# Tuning a minibinder against a bacterial MPN domain

The target was a bacterial MPN domain-containing protein, and the starting design was a 63-residue minibinder. All the structures and binding effects here came from computation, not from experiment.

Target sequence: MLILKKELFDQIVSQSRKEFPNEACGILAGKDGKVNGERSRTVEKVYAMNNTDASPSTFFMDPKGQLKVMKEIRGLGMEMIGIYHSHVASQAYPSSHDVELAFYPEVSYAIISLEDKKNPVIKSFKIQEGNIKEEEVRTE

Starting design: RLYFTKDDKYVTYNGIEFYRVDDDLFLNSHGFAHELVEEDGELVLKPITMEEMEEALEKLEKQ

In silico complex, binder last:
């Protein structure tokens, strides 16, 4: 389960709308926890990343930005608990390319769909060995 | 097969693009680290764990 406060969700949506029609991307930093004995991960900070592809159908998180953010997350005593990117013309679901590149089974793969730009949809997934499992996103 | 670009910062390995962070450390578009290793006479990019990535990044900071 991924816990994402409304203000952080609004930050991701704002970025995704700003970058439209290009895919937006970024890193979710936070901490582990449990809710009713179930593992949950709470997002504490959202790091918007530059998409160096500048493309409506692909993204590459700025590699220098990736390194800088990973260093900062470690220095703040947090973990990289997820990544996110936006889909501008499709549903909130991982592409075959997303699955091919997913190597951290512990990481949440959040996808924001702007297929309906007025009603953005966020979903999150765990990906392990090509298997996709949707996880609950709570916007508390 | 590993294919290096002209600037040696970006490589393509099995159709996937990576960014070279250090001699043996590479990042994909989604932030997942890979290590360059030799297996049976071939250079391969192998994904590493998050713990291994963090250790590698700490080493780079000390240099």
């Amino acid at each position: 389960m991924l816990i994402l406060k409304k203000e952080l969700f609004d930050q991701i949506v704002s970025q995704s709308r700003k970058e439209f029609p290009n895919e937006a991307c970024g890193i979710l930093a936070g901490k582990d926890g449990k809710v009713n004995g179930e593992r949950s991960r709470t997002v504490e900070k959202v790091y918007a990343m530059n998409n160096t592809d500048a493309s409506p159908s692909t993204f590459f998180m700025d590699p220098k930005g990736q390194l800088k953010v990973m260093k900062e997350i470690r220095g703040l005593g947090m973990e990289m608990i997820g990544i996110y990117h936006s889909h501008v013309a499709s549903q909130a679901y991982p592409s075959s390319h997303d699955v091919e590149l997913a190597f951290y089974p512990e990481v949440s793969y959040a996808i924001i769909s702007l297929e309906d730009k007025k009603n953005p949809v966020i979903k999150s997934f765990k990906i392990q060995e090509g298997n996709i499992k949707e996880e609950e996103v709570r916007t508390e | 097969r590993l294919y290096f670009t002209k600037d040696d910062k970006y490589v393509t390995y099995n159709g996937i693009e990576f960014y070279r962070v250090d001699d043996d450390l590479f990042l994909n578009s989604h932030g997942f680290a890979h290590e360059l290793v030799e297996e049976d006479g071939e250079l391969v990019l192998k994904p590493i764990t998050m713990e291994e990535m963090e250790e590698a990044l700490e080493k780079l900071e000390k240099q």

The binder met the target mainly through its strands and a helix. Its third and fourth strands lay against target F60, P63, Q66, L67 and L101. Binder H30, in the following loop, reached target D98, while F32 and H34 on the fifth strand lay by the target loop around F103. The binder's helix ran past target Y104, M70 and R74.

Each round mutated the best design so far, called the parent.

## Round 1: L27A and P47L

Binder L27, on the fourth strand, rested against target Q66 and L67, and P47, on the sixth, against target F103. Together, L27A and P47L were a predicted loss for binding, so the parent stayed.

L47 reached target Y104 as well as F103, but A27 only grazed the target, and binder N28 lost its hydrogen bond to the target L101 backbone. Shrinking the leucine may have cost useful packing, though neither mutation was tried alone.

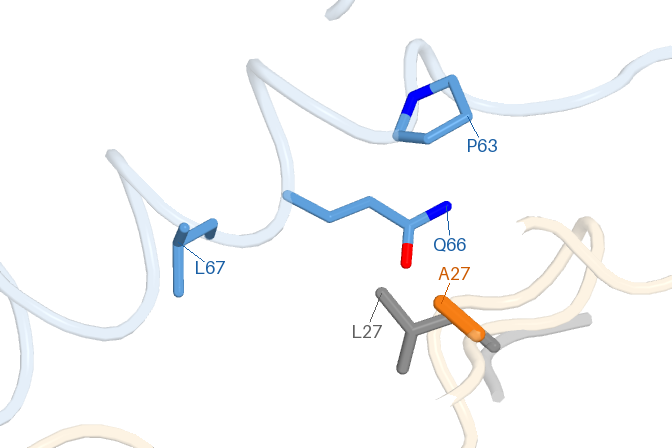
L27A beside target P63, Q66 and L67, with the old side chain in gray, the new one in orange and target residues in blue. In every panel, a dashed line is a polar contact in that particular model; the discussion ignores those that don't recur across predictions.

## Round 2: Y10W

Binder Y10, on the second strand, brushed target F60 and P63. The Y10W variant was predicted to bind about as well as the parent and was not kept.

The larger ring settled against both residues, while binder F32 lost touch with target I83. The extra contact apparently added little overall.

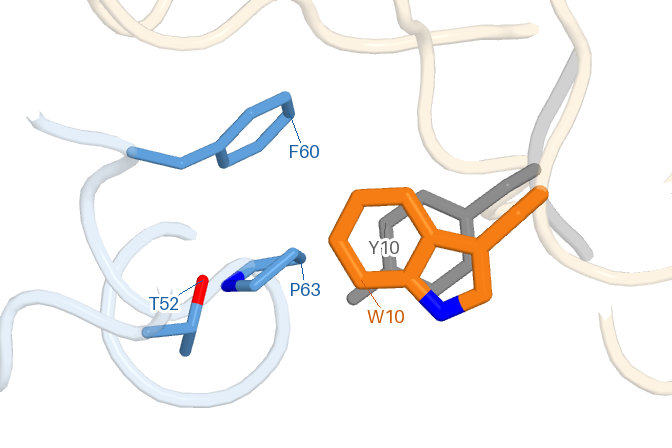
Y10W with target T52, F60 and P63.

## Round 3: V21L

Binder V21, on the third strand, sat against L67 in a target helix. V21L was expected to leave the complex about as stable, and valine stayed.

Leucine only skimmed target L67, and binder L27 lost its contact there too. The site seemed to tolerate a slightly longer side chain without rewarding it.

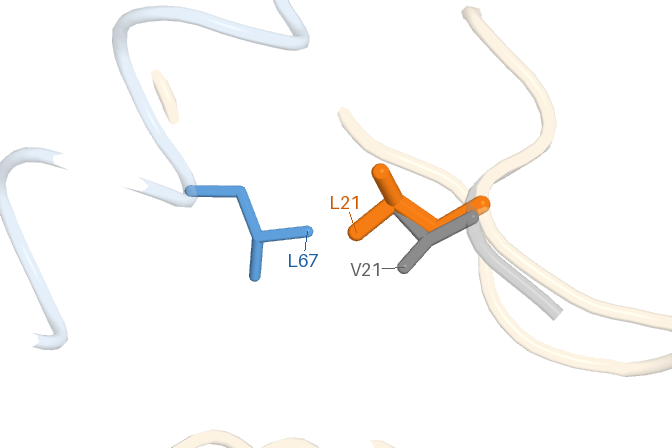
V21L next to target L67.

## Round 4: E61D

Binder E61, near the end of the helix, touched target K71 and formed a salt bridge with R74. According to the prediction, E61D made the binder no better or worse at holding the target, so it was set aside.

Aspartate paired with both target K71 and R74, but binder M50 and E58 lost contacts. Either acid seemed to suit this positive patch.

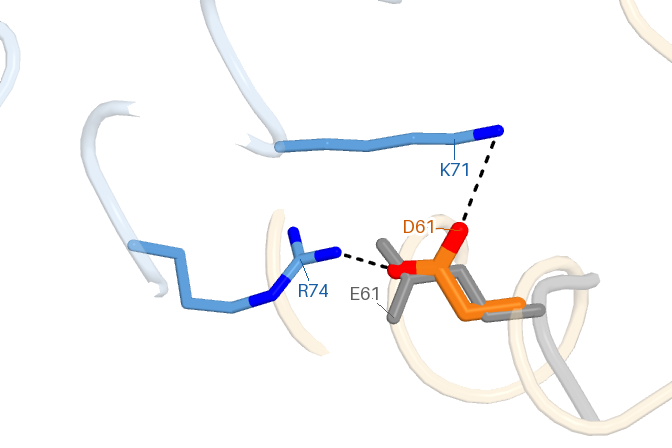
E61D with target K71 and R74.

## Round 5: E17R

Binder E17, on the third strand, lay against target F60 and close to D53. E17R was a predicted gain for binding and became the new parent.

Arginine kept the contact with target F60 and formed a salt bridge with D53. Turning a repulsion between two acids into an attraction was the likely reason.

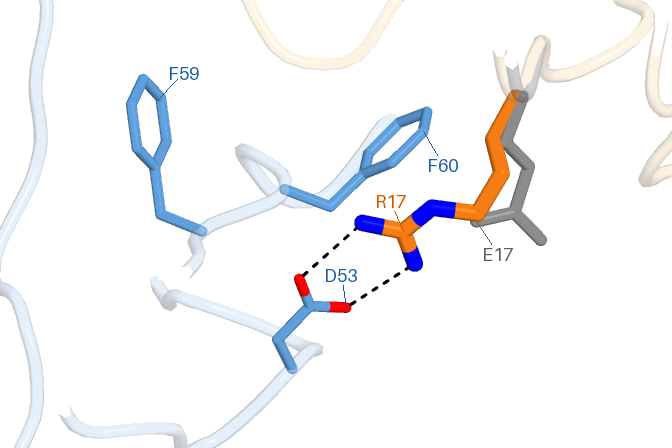
E17R with target D53, F59 and F60.

## Round 6: F32H

In the parent, binder F32 nestled among target I83, L101, A102, Y104 and Y109. The F32H variant was predicted to be better able to bind, and it was carried forward.

Histidine gave up target I83 and L101 but touched F103 and hydrogen-bonded to Y109. A compact ring with polar nitrogens probably suited a site that offered a tyrosine hydroxyl among its nonpolar surfaces.

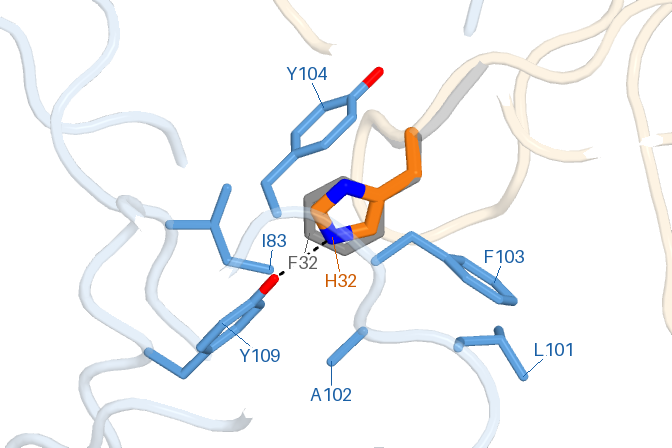
F32H among target I83, L101, A102, F103, Y104 and Y109.

## Round 7: F18I and G31Q

Binder F18 grazed target F60, while G31, on the fifth strand, lay lightly against target M61, Q66, M70, M80 and Y104. F18I with G31Q was expected to weaken the complex severely, and the pair was dropped.

The model could not place this binder reliably, so there were no contacts to interpret. Glutamine may not have fitted where glycine was so closely surrounded, but F18I could also have been responsible.

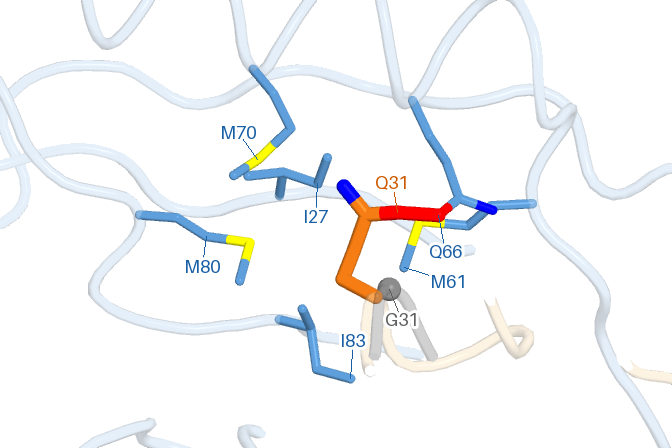
G31Q with target I27, M61, Q66, M70, M80 and I83.

## Round 8: V21W

Binder V21 still leaned on target L67. According to the prediction, V21W made the binder much worse at holding the target, so valine remained.

Tryptophan reached target L67 and M70, but binder L27 shifted from target L67 to P63, and the backbone of binder N28 lost its hydrogen bond to target Q66. Since leucine had been tolerated, the far bulkier ring probably pushed the neighboring strand out of position.

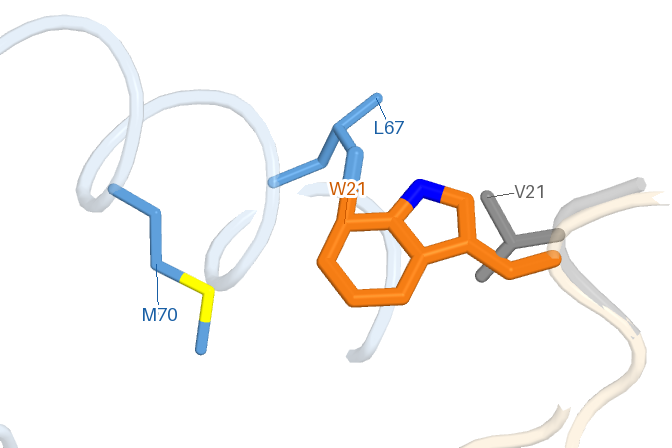
V21W with target L67 and M70.

## Round 9: M50W

Binder M50, in the helix, fitted against target M80, Y104, E106 and V107. M50W was a large predicted loss for binding and was discarded.

Tryptophan kept target M80 and Y104 but lost E106 and V107, and a salt bridge between binder E54 and target R74 disappeared. A flexible methionine could presumably follow this surface more closely than a broad, rigid ring.

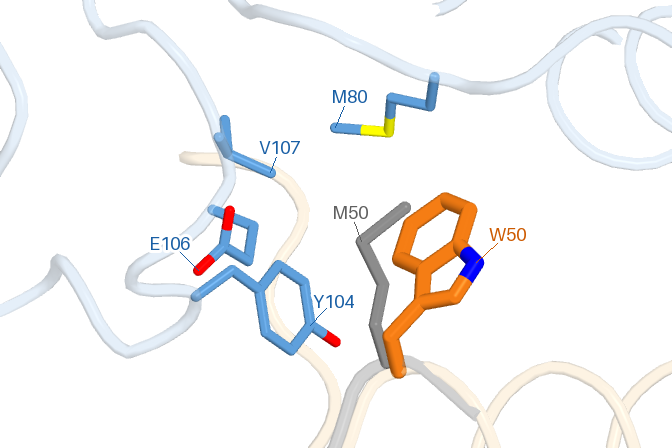
M50W with target M80, Y104, E106 and V107.

## Round 10: E54S

In the parent's helix, E54 formed that salt bridge with target R74. The E54S variant was predicted to be about as able to bind, and the parent stood.

Serine hardly reached target R74. The bridge therefore seemed dispensable, perhaps because binder E61 also paired with that arginine, and its loss alone was unlikely to explain rounds 8 and 9.

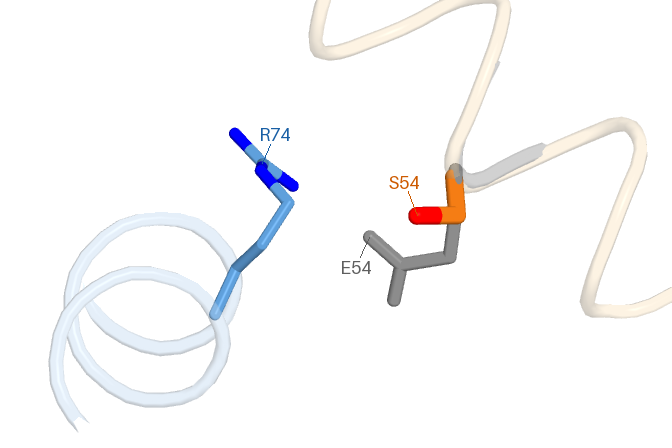
E54S near target R74.

## Round 11: Y19S and P47G

Binder Y19, on the third strand, covered target F60 and P63, while P47 touched target F103. Y19S with P47G was expected to weaken the complex greatly, and neither was kept.

Serine still contacted both of its target neighbors, but glycine made only faint contact with F103, and binder L27 came away from target L67. Less buried surface or a floppier backbone could explain the result, but the two mutations could not be separated.

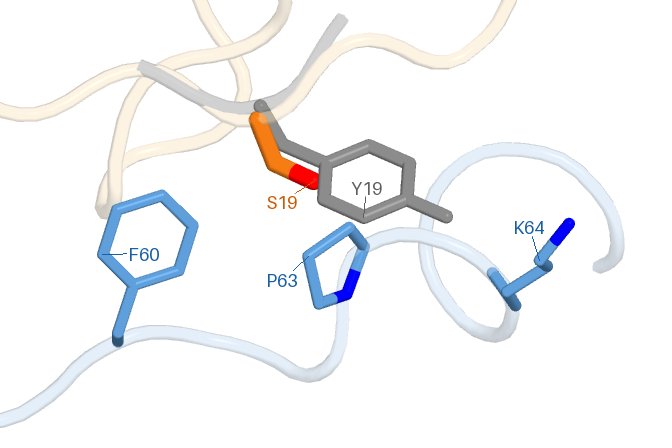
Y19S with target F60, P63 and K64.

## Round 12: H32W

Binder H32 lay among target A102, F103 and Y104 and hydrogen-bonded to Y109. According to the prediction, H32W left the binder far worse at holding the target, so histidine stayed.

Tryptophan kept those neighbors and added a hydrogen bond to the target L101 backbone, but lost the one to Y109. Binder E54 and E58 also let go of target R74. Phenylalanine had lacked the Y109 bond too, so the added bulk probably contributed to the large drop.

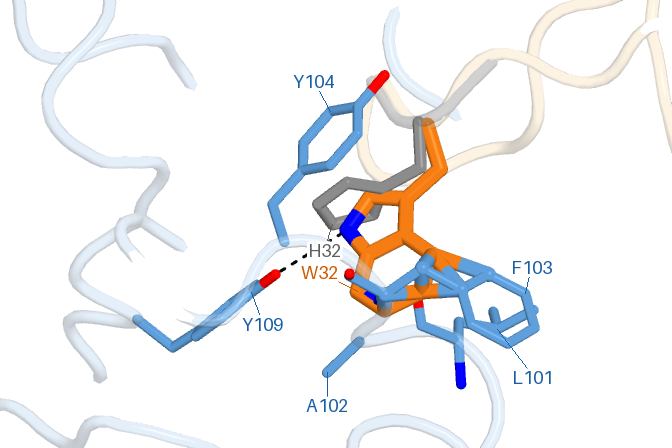
H32W among target L101, A102, F103, Y104 and Y109.

## Round 13: M53K and E61L

In the helix, binder M53 lay against target M70 and Y104, while E61 touched target K71 and paired with R74. M53K with E61L was a large predicted loss for binding and was not adopted.

Lysine lost target M70, leucine could not form the salt bridge, and binder N28 lost its hydrogen bond to target Q66. Putting a charge by a nonpolar surface and removing one from a positive patch could each have hurt.

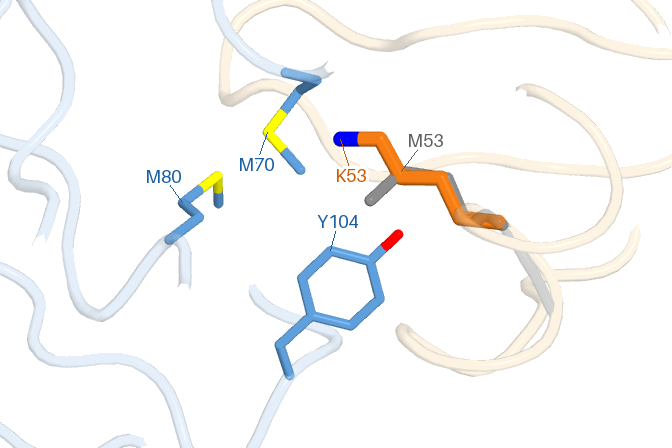
M53K with target M70, M80 and Y104.

## Round 14: Y10F

In this parent, binder Y10 rested on target F60 and P63. The Y10F variant was predicted to bind about equally well, and tyrosine was retained.

Phenylalanine made the same contacts, suggesting that the hydroxyl mattered little. All three aromatic side chains tried here behaved alike.

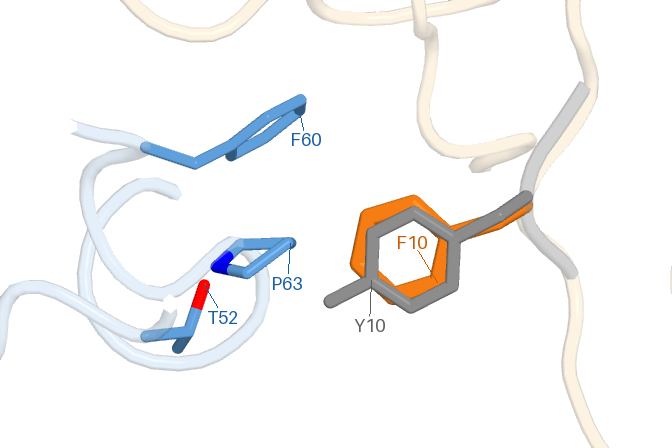
Y10F with target T52, F60 and P63.

## Round 15: H30R and H34F

Binder H30 touched target F59, I83 and L101 and hydrogen-bonded to D98, while H34 lay against target F103. H30R with H34F was expected to strengthen the complex, and the pair entered the parent.

Arginine lost target I83 but formed a salt bridge with D98, and F34 stayed against F103. New hydrogen bonds linked the backbone of binder G31 to target Q66, and binder H32 to the target F103 backbone. Charge pairing and a more hydrophobic ring were both plausible contributors.

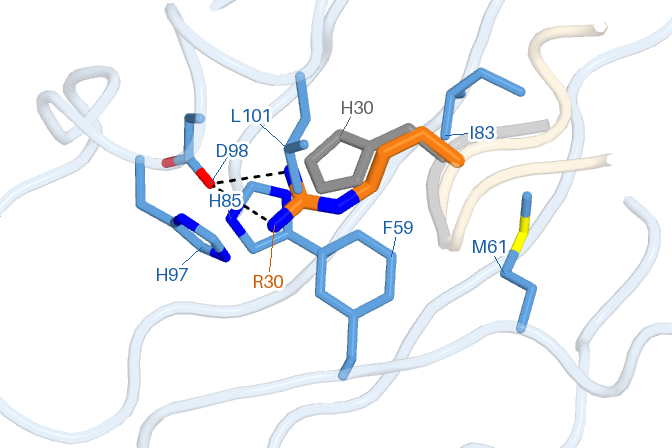
H30R with target F59, I83, H85, H97, D98 and L101.

## Round 16: D40N

Binder D40 sat in a loop with no lasting target contact. According to the prediction, D40N made the binder no better or worse at holding on, and it was left out.

Asparagine also stayed clear of the target, which probably explained why removing the charge mattered so little.

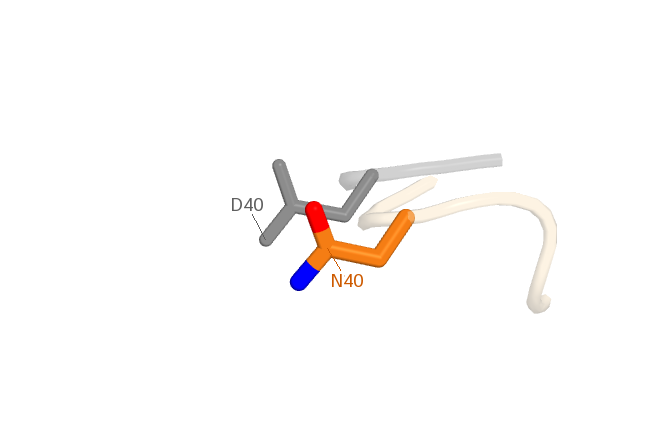
D40N, with no target residue close enough to draw.

## Round 17: H32R and A33L

Binder H32 hydrogen-bonded to target Y109 and the F103 backbone, and the backbone of binder A33 bonded to target Y104. H32R with A33L was a large predicted loss for binding, so the parent held.

Arginine kept the bond to target F103 but lost A102 and Y109, while L33 made no stable contact. Binder N28, P47 and M50 lost interactions too. Either larger side chain might have unseated this strand.

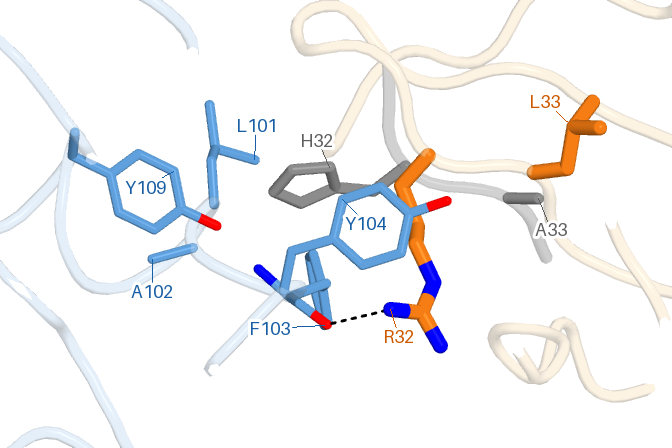
H32R and A33L with target L101, A102, F103, Y104 and Y109.

## Round 18: R30K

Binder R30 lay against target F59 and L101 and paired with D98. The R30K variant was predicted to be less able to bind, and arginine stayed.

Lysine kept both the packing and the salt bridge, so the contacts did not explain the drop. Arginine's flat guanidinium group may have offered better hydrogen-bonding geometry.

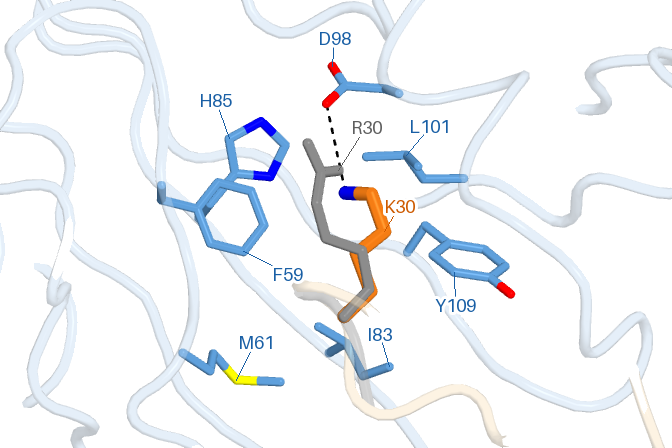
R30K with target F59, H85, D98, L101 and Y109.

## What this target wants from a binder

The best design came from round 15 and carried E17R, H30R, F32H and H34F. It was predicted to bind far better than the starting design, with a confidently modelled interface.

Final design: RLYFTKDDKYVTYNGIRFYRVDDDLFLNSRGHAFELVEEDGELVLKPITMEEMEEALEKLEKQ

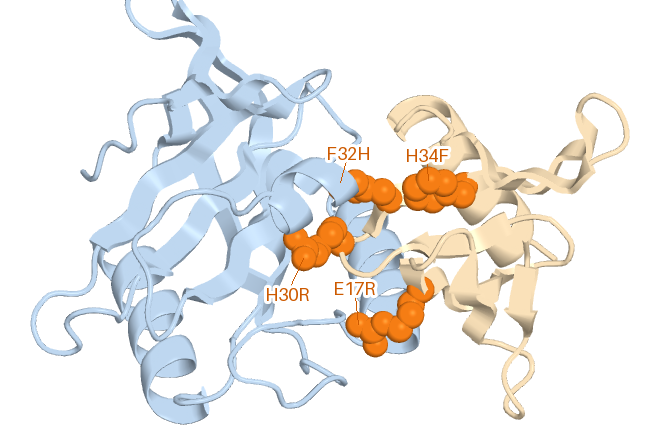
The final complex, with the target in pale blue, the binder in pale orange and side chains that differ from the start as orange spheres.

The predictions favored arginine at binder positions 17 and 30, facing target D53 and D98, with lysine a poorer choice at 30. At binder position 32 they favored histidine, a small ring able to hydrogen-bond to target Y109. Phenylalanine at 34 suited target F103, though it was only tested alongside H30R.

Around these sat nonpolar contacts: a modest aliphatic side chain at binder position 21 against target L67, and a flexible methionine at 50 against target M80, Y104 and V107. Binder Y19, L27, G31, A33, P47, M53 and an acid at 61 looked worth keeping, although the evidence against replacing them came from paired mutations. Binder positions 10, 40 and 54 tolerated the changes tried.

Above all, the predictions argued against extra bulk at closely fitted sites. Tryptophan at binder position 21, 32 or 50 sharply weakened predicted binding, even where it touched more of the target.